The target is the bacterial antirestriction protein ArdA, or possibly one domain of it, and the binder is a 64-residue minibinder.

Target sequence: MIKIYITDLAAYNNGHLIGEWIELPMDEEKLQGKITEILSTGAEVCGDGEHEEIFITDYESEFMRINEYDSIKKLNEIAEAVEGLGENELKAIRFLMDNNLANDFEEAIERYEDVIIHENVTMEDIAYDFINECYGVDSLPSIIANNIDYEAIGRELEMDGRYFEVDSDIFEYLG

Starting binder sequence: GVEEFVENVARSVLEAFPHASEKMRVKLLRGDLIKYAEEAGFSEEEIKPYLSPEARRRLLEEGQ

Predicted structure:
């Protein structure tokens, strides 16, 4: 979900805030109609001829930063590309961009499936799951199973892998 | 060559961890490739094409 406040630039420079909140994705023809309406309203309010330029003065986005002069068409394409992705997929995309593991959205959309979100766990919990999956803790002799130092293993995993704390979760990047 | 090296490391992961999940083997293969490349005298540049998750999945798939 991307919401942007599209603003008439000329009206803004003349001290009038003329704009509208637009939720993306939107049909391209309808989006252009909204932009035309904003510019027409601004020109009428200012009385100074035709207005041709817009910019973004506010936004709401679950997964990316938006700059004042970003392409509205490009943002609409991005909003279409993430349509149908769930909350965790969007978190993975944001994670990749926020941590410089992807340079832009195009790279992040190609890589998000390589992000594992370990919900509400510690590295010690991840270490236990690692050892159990690799060896089967229940099949080990009890003198071994009862003396595994999962905290130490978790520290080793952190050193050798790409683990990031995000709130109460741990995000792992397989890349 | 480097191709034979990476294939051998993938095979050793499969043999050592026959019951581990595919994602776990992908994790294990990365660590082993980096560790054993240095010991085998292969440069970072030589193994780099094989370090992506996709390349690692392919190596494991082919080793079965």
């Amino acid at each position: 979900m991307i919401k942007i406040y599209i603003t008439d630039l000329a009206a803004y420079n003349n001290g009038h805030l003329i704009g509208e909140w637009i939720e993306l994705p939107m049909d391209e023809e309808k989006l252009q109609g909204k932009i035309t309406e904003i510019l027409s309203t601004g020109a009428e309010v200012c009385g100074d001829g035709e207005h041709e330029e817009i910019f973004i003065t506010d936004y709401e986005s679950e997964f990316m930063r938006i700059n004042e002069y970003d392409s509205i068409k490009k943002l609409n394409e991005i909003a279409e590309a993430v349509e149908g992705l769930g909350e965790n997929e969007l978190k993975a995309i944001r994670f990749l961009m926020d941590n410089n593991l992807a340079n832009d959205f195009e790279e992040a959309i190609e890589r998000y499936e390589d992000v594992i979100i370990h919900e509400n766990v510690t590295m010690e919990d991840i270490a236990y799951d690692f050892i159990n999956e690799c060896y089967g803790v229940d099949s080990l002799p009890s003198i071994i199973a009862n003396n595994i130092d999962y905290e130490a293993i978790g520290r080793e995993l952190e050193m050798d892998g790409r683990y990031f704390e995000v709130d109460s979760d741990i995000f792992e990047y397989l890349g | 060559g480097v191709e034979e090296f990476v294939e051998n490391v993938a095979r050793s992961v499969l043999e050592a961890f026959p019951h581990a999940s595919e994602k776990m083997r992908v994790k294990l293969l990365r660590g082993d490739l980096i560790k054993y490349a240095e010991e085998a005298g292969f440069s970072e540049e030589e193994i780099k094409p094989y370090l992506s998750p996709e390349a690692r999945r392919r190596l494991l798939e082919e080793g079965q």

The site on ArdA spans helices, strands and loops, mixing nonpolar residues such as Phe130, Cys134 and Leu174 with acidic ones such as Asp114, Glu133 and Glu172. All structures and outcomes here are computed predictions, and none has been confirmed by experiment.

What does G31M, in the binder's second helix, do to the starting design? The variant is predicted to bind more tightly. Gly31 has no steady contact with the target, whereas Met31 rests against target Phe130, probably covering nonpolar surface that glycine cannot reach. Elsewhere, binder Lys23 gains a hydrogen bond to the backbone of target Glu113, and binder Glu54 pairs with target Arg111 while nearing the like-charged Asp114. This becomes the best design so far.

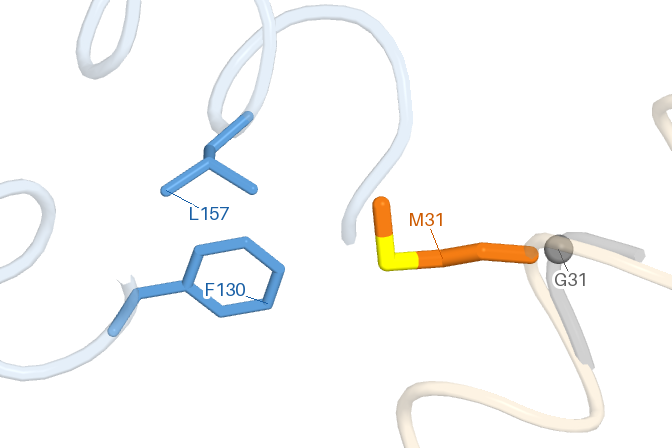
G31M beside target Phe130 and Leu157, with the old residue gray, the new one orange and target residues blue. Dashes in these pictures mark polar contacts in a single prediction; the text counts only contacts that most of the models share.

With Met31 in place, how does K27H fare in the same helix? It is predicted to bind far more weakly. Lys27 lies against target Glu172 and Leu174 and forms a salt bridge with the glutamate. The variant cannot be placed reliably, but histidine, shorter and mostly uncharged, would plausibly lose that bridge. Lys27 stays.

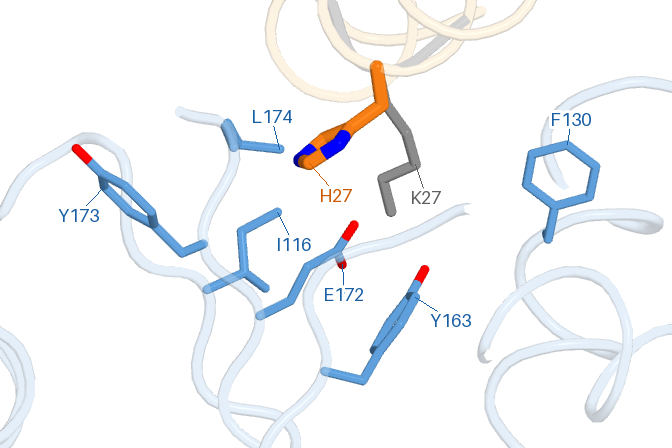
K27H laid onto the earlier design's pose, near target Tyr163, Glu172 and Leu174.

What happens with K23M, earlier in that helix? Predicted binding is about the same. Methionine keeps the lysine's contacts with target Ile116 and Leu174, while the hydrogen bond to Glu113 and binder Glu54's salt bridge disappear. Nonpolar contact therefore seems sufficient here, though the substitution is not carried forward.

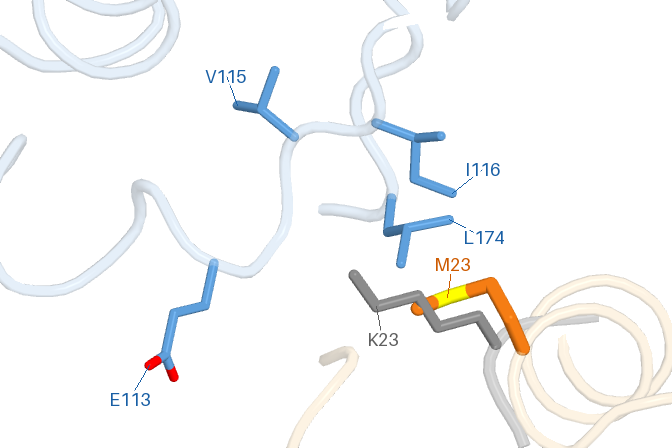
K23M with target Glu113, Ile116 and Leu174.

How does the design respond to A20R, in a binder loop? It is predicted to bind much more weakly, so alanine remains. Ala20 only grazes target Glu133, and the arginine variant has no dependable pose. Despite the nearby negative charge, there may be too little room for so large a side chain.

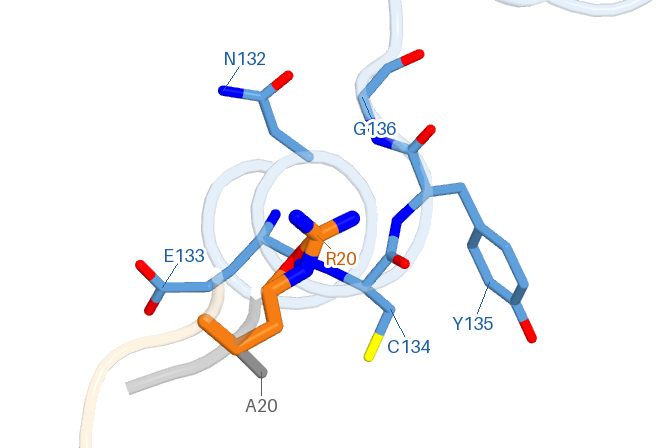
A20R beside target Asn132, Glu133 and Cys134.

What follows from R30K, which exchanges one positive residue for another in the second helix? The binder is predicted to bind more weakly. Arg30 just brushes target Asp160, whereas Lys30, in a shifted pose, touches target Leu174 and joins binder Arg56 in pairing with target Asp114. However, binder Lys23 loses target Glu113 and Ile116, and binder Leu28 loses target Cys134. These losses may outweigh the new salt bridges, and Arg30 is retained.

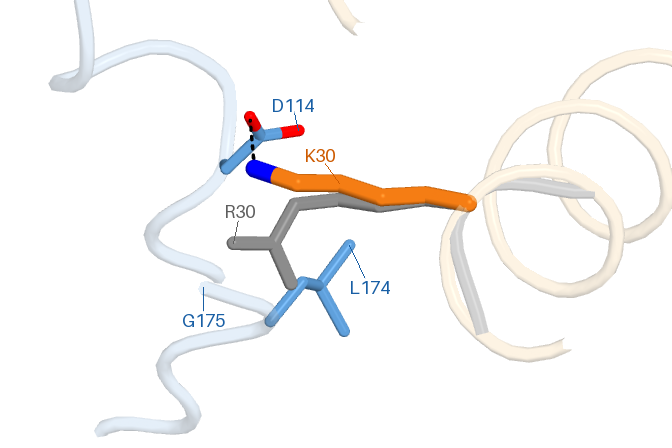
R30K with the old binder laid onto the new pose, near target Asp114, Leu174 and Gly175.

What is the effect of L28F, also in the second helix? This variant is predicted to bind far more weakly and is set aside. Leu28 nestles against target Phe130 and Cys134, while phenylalanine leaves the pose uncertain. Both are nonpolar, which suggests that the larger, rigid ring does not fit.

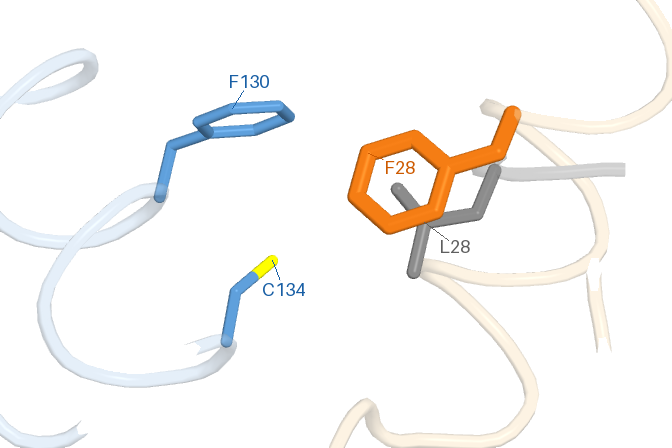
L28F against target Phe130 and Cys134.

And R30A, which trims that helix's arginine to a methyl group? The result is predicted to bind much more weakly, so Arg30 stays. No reliable pose emerges, and the arginine's faint contact with target Asp160 does not explain so large an effect.

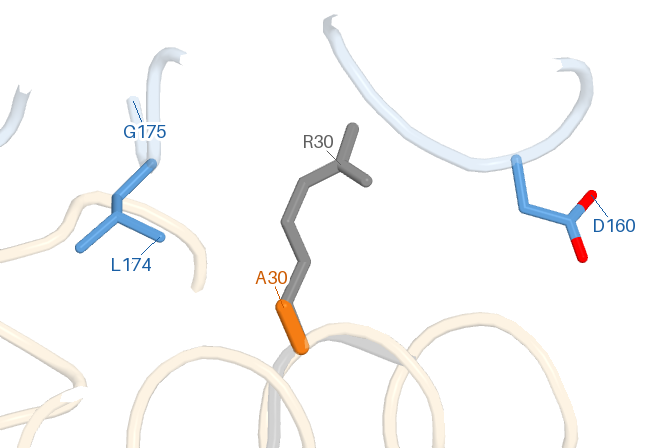
R30A laid onto the earlier design's pose, with target Asp160, Leu174 and Gly175.

What does the charge reversal R57D do in the binder's fourth helix? The design is predicted to bind more weakly. Arg57 forms a salt bridge with target Asp114, and with aspartate the binder cannot be placed with confidence. Repulsion between the two acids is a likely cause. Arginine is kept.

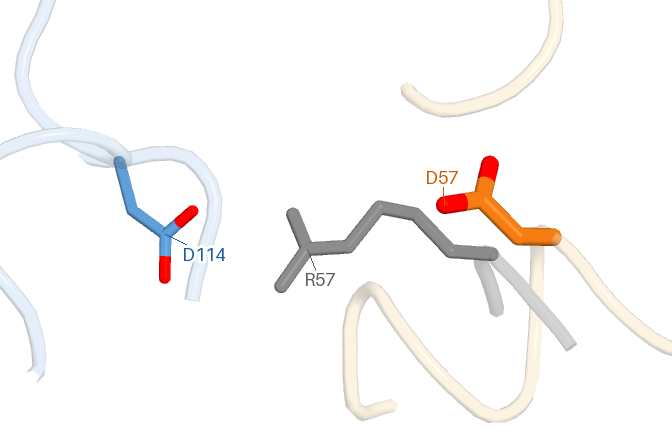
R57D next to target Asp114.

How does K23E, a charge reversal in the second helix, turn out? It is predicted to bind more weakly and is dropped. Glu23 still meets target Ile116 but loses Leu174 and the hydrogen bond to Glu113. Binder Glu54 also loses its salt bridge, although binder Arg30 gains contacts with target Arg162 and Gly175. Methionine gives up the same polar bonds harmlessly, so the negative charge or reduced packing is the likelier problem.

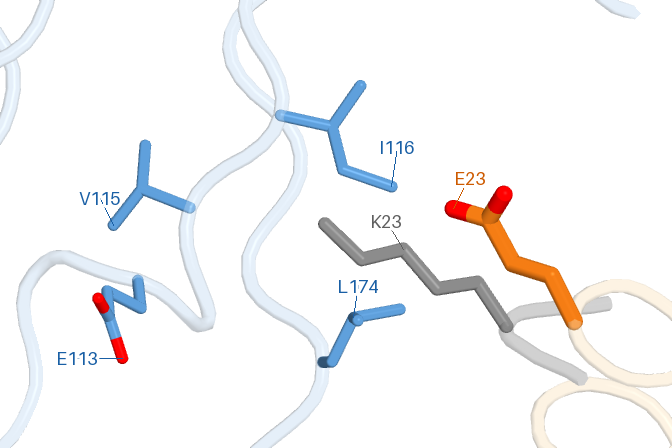
K23E with target Glu113, Ile116 and Leu174.

What about K27R, which preserves the charge at this second-helix position? The arginine variant is predicted to bind more tightly and becomes the best design so far. Arg27 keeps the packing and salt bridge with target Glu172 but leaves Leu174. Binder Arg30 now leans on target Arg162, while binder Lys23 loses its hydrogen bond and Glu54 its charged contacts. Arginine's broad guanidinium group may engage the glutamate better than lysine's amine does.

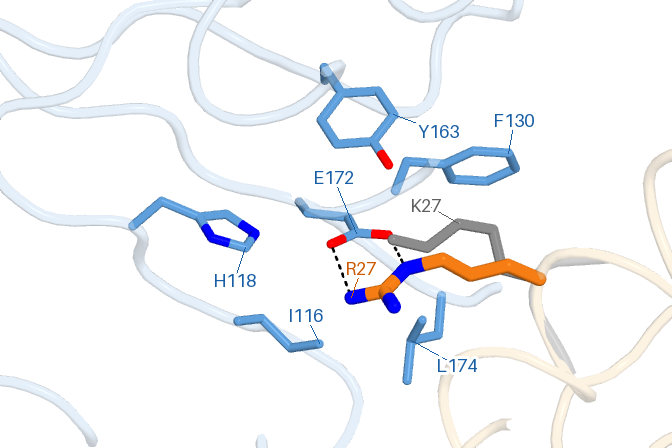
K27R among target His118, Tyr163, Glu172 and Leu174.

With Met31 and Arg27 in place, what does P53L do in the fourth helix? The design is predicted to bind more tightly, and the substitution is carried forward. Pro53 touches target Asp114, Leu174 and Gly175, and leucine keeps the first two. Binder Arg56 gains a hydrogen bond to the backbone of target Gly175, and binder Met31 reaches target Leu157, so the benefit may come from how the wider interface settles.

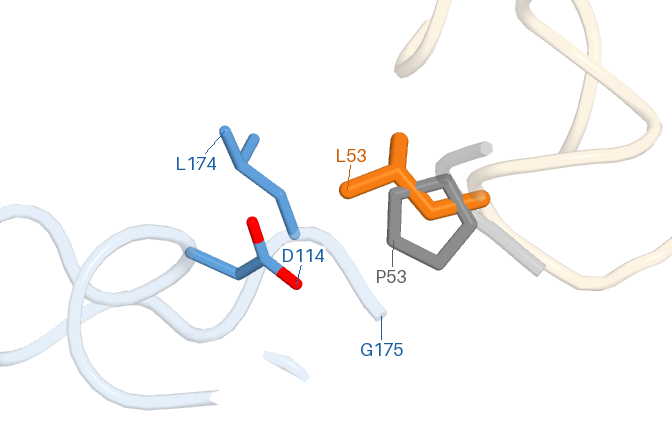
P53L beside target Asp114, Leu174 and Gly175.

How does M31N, back in the second helix, compare with this best design so far? It is predicted to bind more weakly. Met31 packs against target Phe130 and Leu157, whereas asparagine only skims Phe130 and Asp160. Like glycine, this shorter, polar residue probably leaves the nonpolar patch uncovered. Met31 remains.

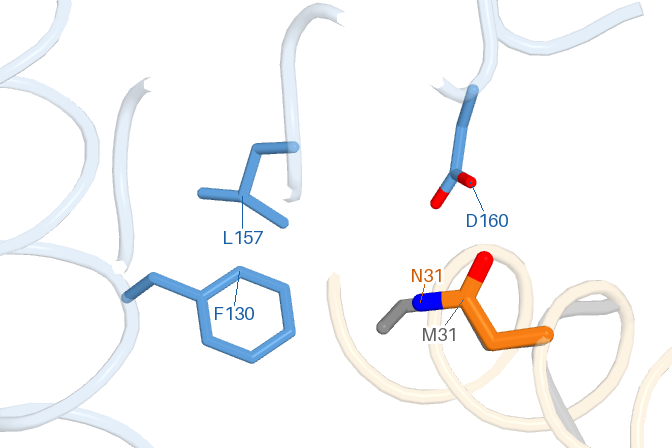
M31N with target Phe130, Leu157 and Asp160.

What comes of M24P in the same helix? The variant is predicted to bind far more weakly and is discarded. Proline retains the methionine's contacts with target Phe130 and Cys134 but loses Glu133. Binder Ser21 also loses its hydrogen bonds to that glutamate, and binder Leu28 leaves target Phe130. New salt bridges from binder Arg27 and Lys35 to target Glu133 and Glu156, respectively, do not compensate. Proline lacks a backbone amide hydrogen and may distort the helix.

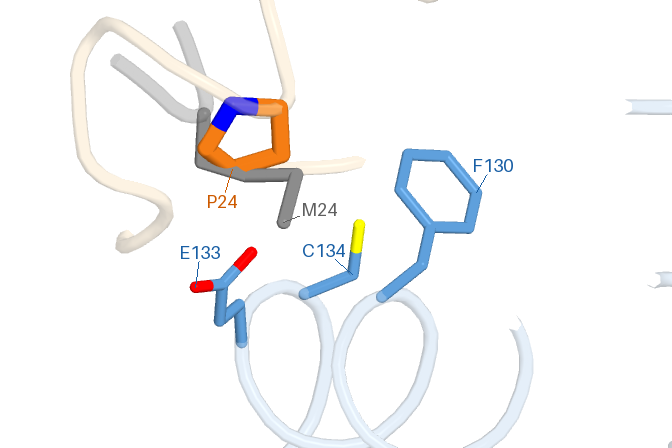
M24P against target Phe130, Glu133 and Cys134.

What if R27K restores the original lysine, now alongside binder Leu53? The binder is predicted to bind much more weakly, so Arg27 stays. Lysine keeps the salt bridge with target Glu172 and regains Leu174, while binder Leu53 picks up target Gly175. The direction agrees with the K27R trial, but the contacts do not explain the size of the drop.

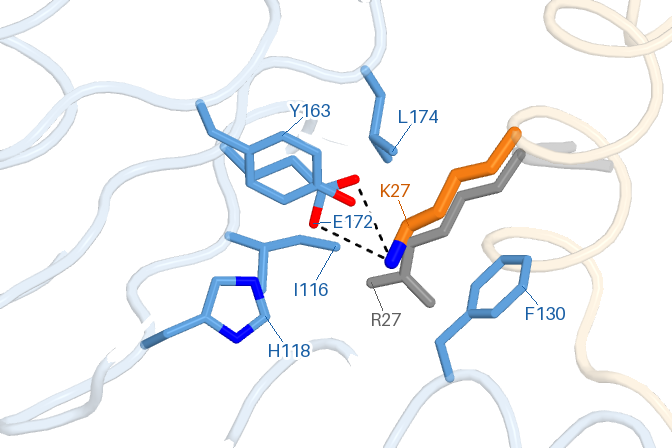
R27K among target His118, Tyr163, Glu172 and Leu174.

How does R57K fare in the fourth helix? Predicted binding is essentially unchanged, and the substitution is not kept. In this design Arg57 scarcely reaches target Asp114, and lysine makes no lasting contact. The earlier salt bridge thus appears dispensable, which fits repulsion as the explanation for R57D.

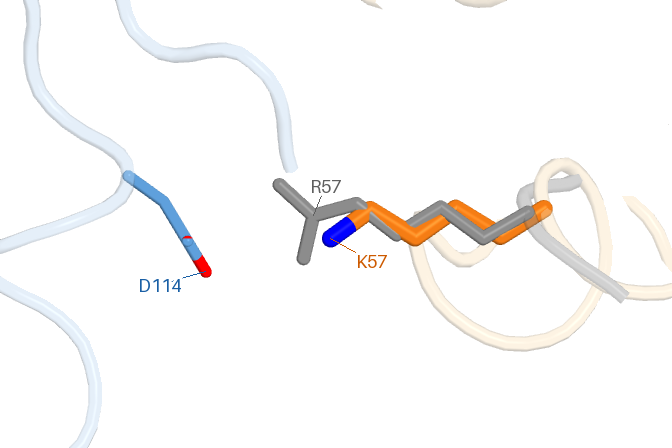
R57K near target Asp114.

What does R30K do in the second helix when binder Arg27 and Leu53 are present? It is predicted to bind far more weakly, and Arg30 is retained. Arginine lies against target Arg162 despite their like charges. Lysine stays near that charge without the packing and hydrogen-bonds to the backbone of target Asp160. Binder Arg27 also loses its packing with target Glu172, and binder Arg56 its bond to target Gly175. Both lysine trials disturb other contacts, suggesting that Arg30 helps hold the pose.

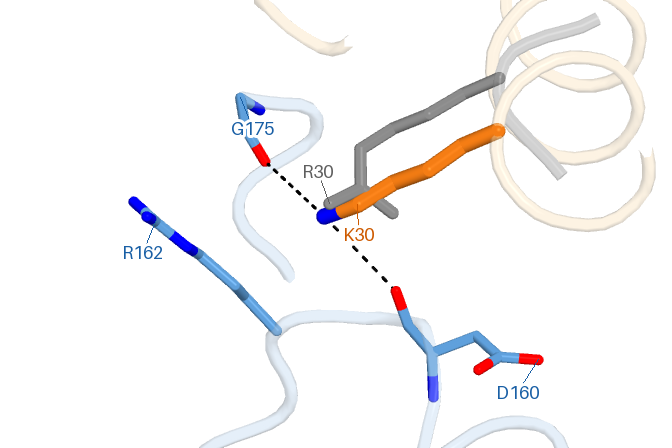
R30K with target Asp160, Arg162 and Gly175.

The best design overall carries G31M, K27R and P53L. It is predicted to bind far more tightly than the start, and its interface is modelled with confidence.

Final binder sequence: GVEEFVENVARSVLEAFPHASEKMRVRLLRMDLIKYAEEAGFSEEEIKPYLSLEARRRLLEEGQ

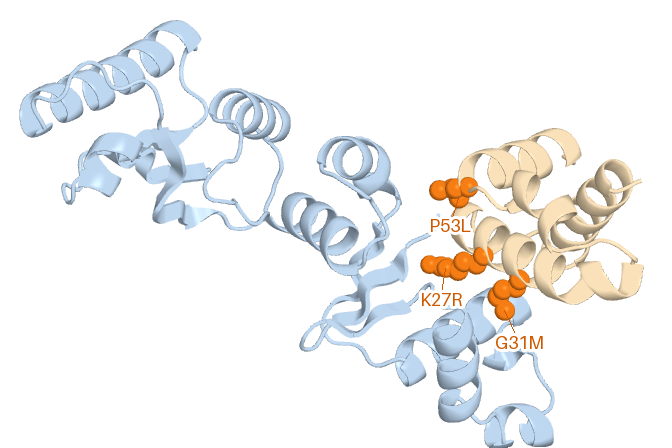
The whole final complex, with the target pale blue, the binder pale orange and side chains that differ from the start as orange spheres.

Against this target, the predictions favor a second helix that lays flexible nonpolar side chains around target Phe130: binder Met24 and Leu28 also meet target Cys134, and binder Met31 extends to target Leu157. They prefer arginine over lysine at binder position 27, facing target Glu172, and at position 30, beside target Arg162. In the fourth helix they favor Leu53 against target Asp114 and Leu174.

Other modelled anchors go untested by substitution: binder Phe17 on target Cys134 and Tyr135, binder Ser21 bonded to target Glu133, and binder Arg56 bonded to the backbone of target Leu174 and Gly175. Binder Glu54 pairs with target Arg111 in the final model, though that bridge comes and goes.

Binder position 23 accepts lysine or methionine, and position 57 arginine or lysine, but the predictions disfavor the acidic residue tried at each. They also argue against arginine at 20, proline at 24, histidine at 27, phenylalanine at 28, alanine at 30, and a small or polar residue at 31.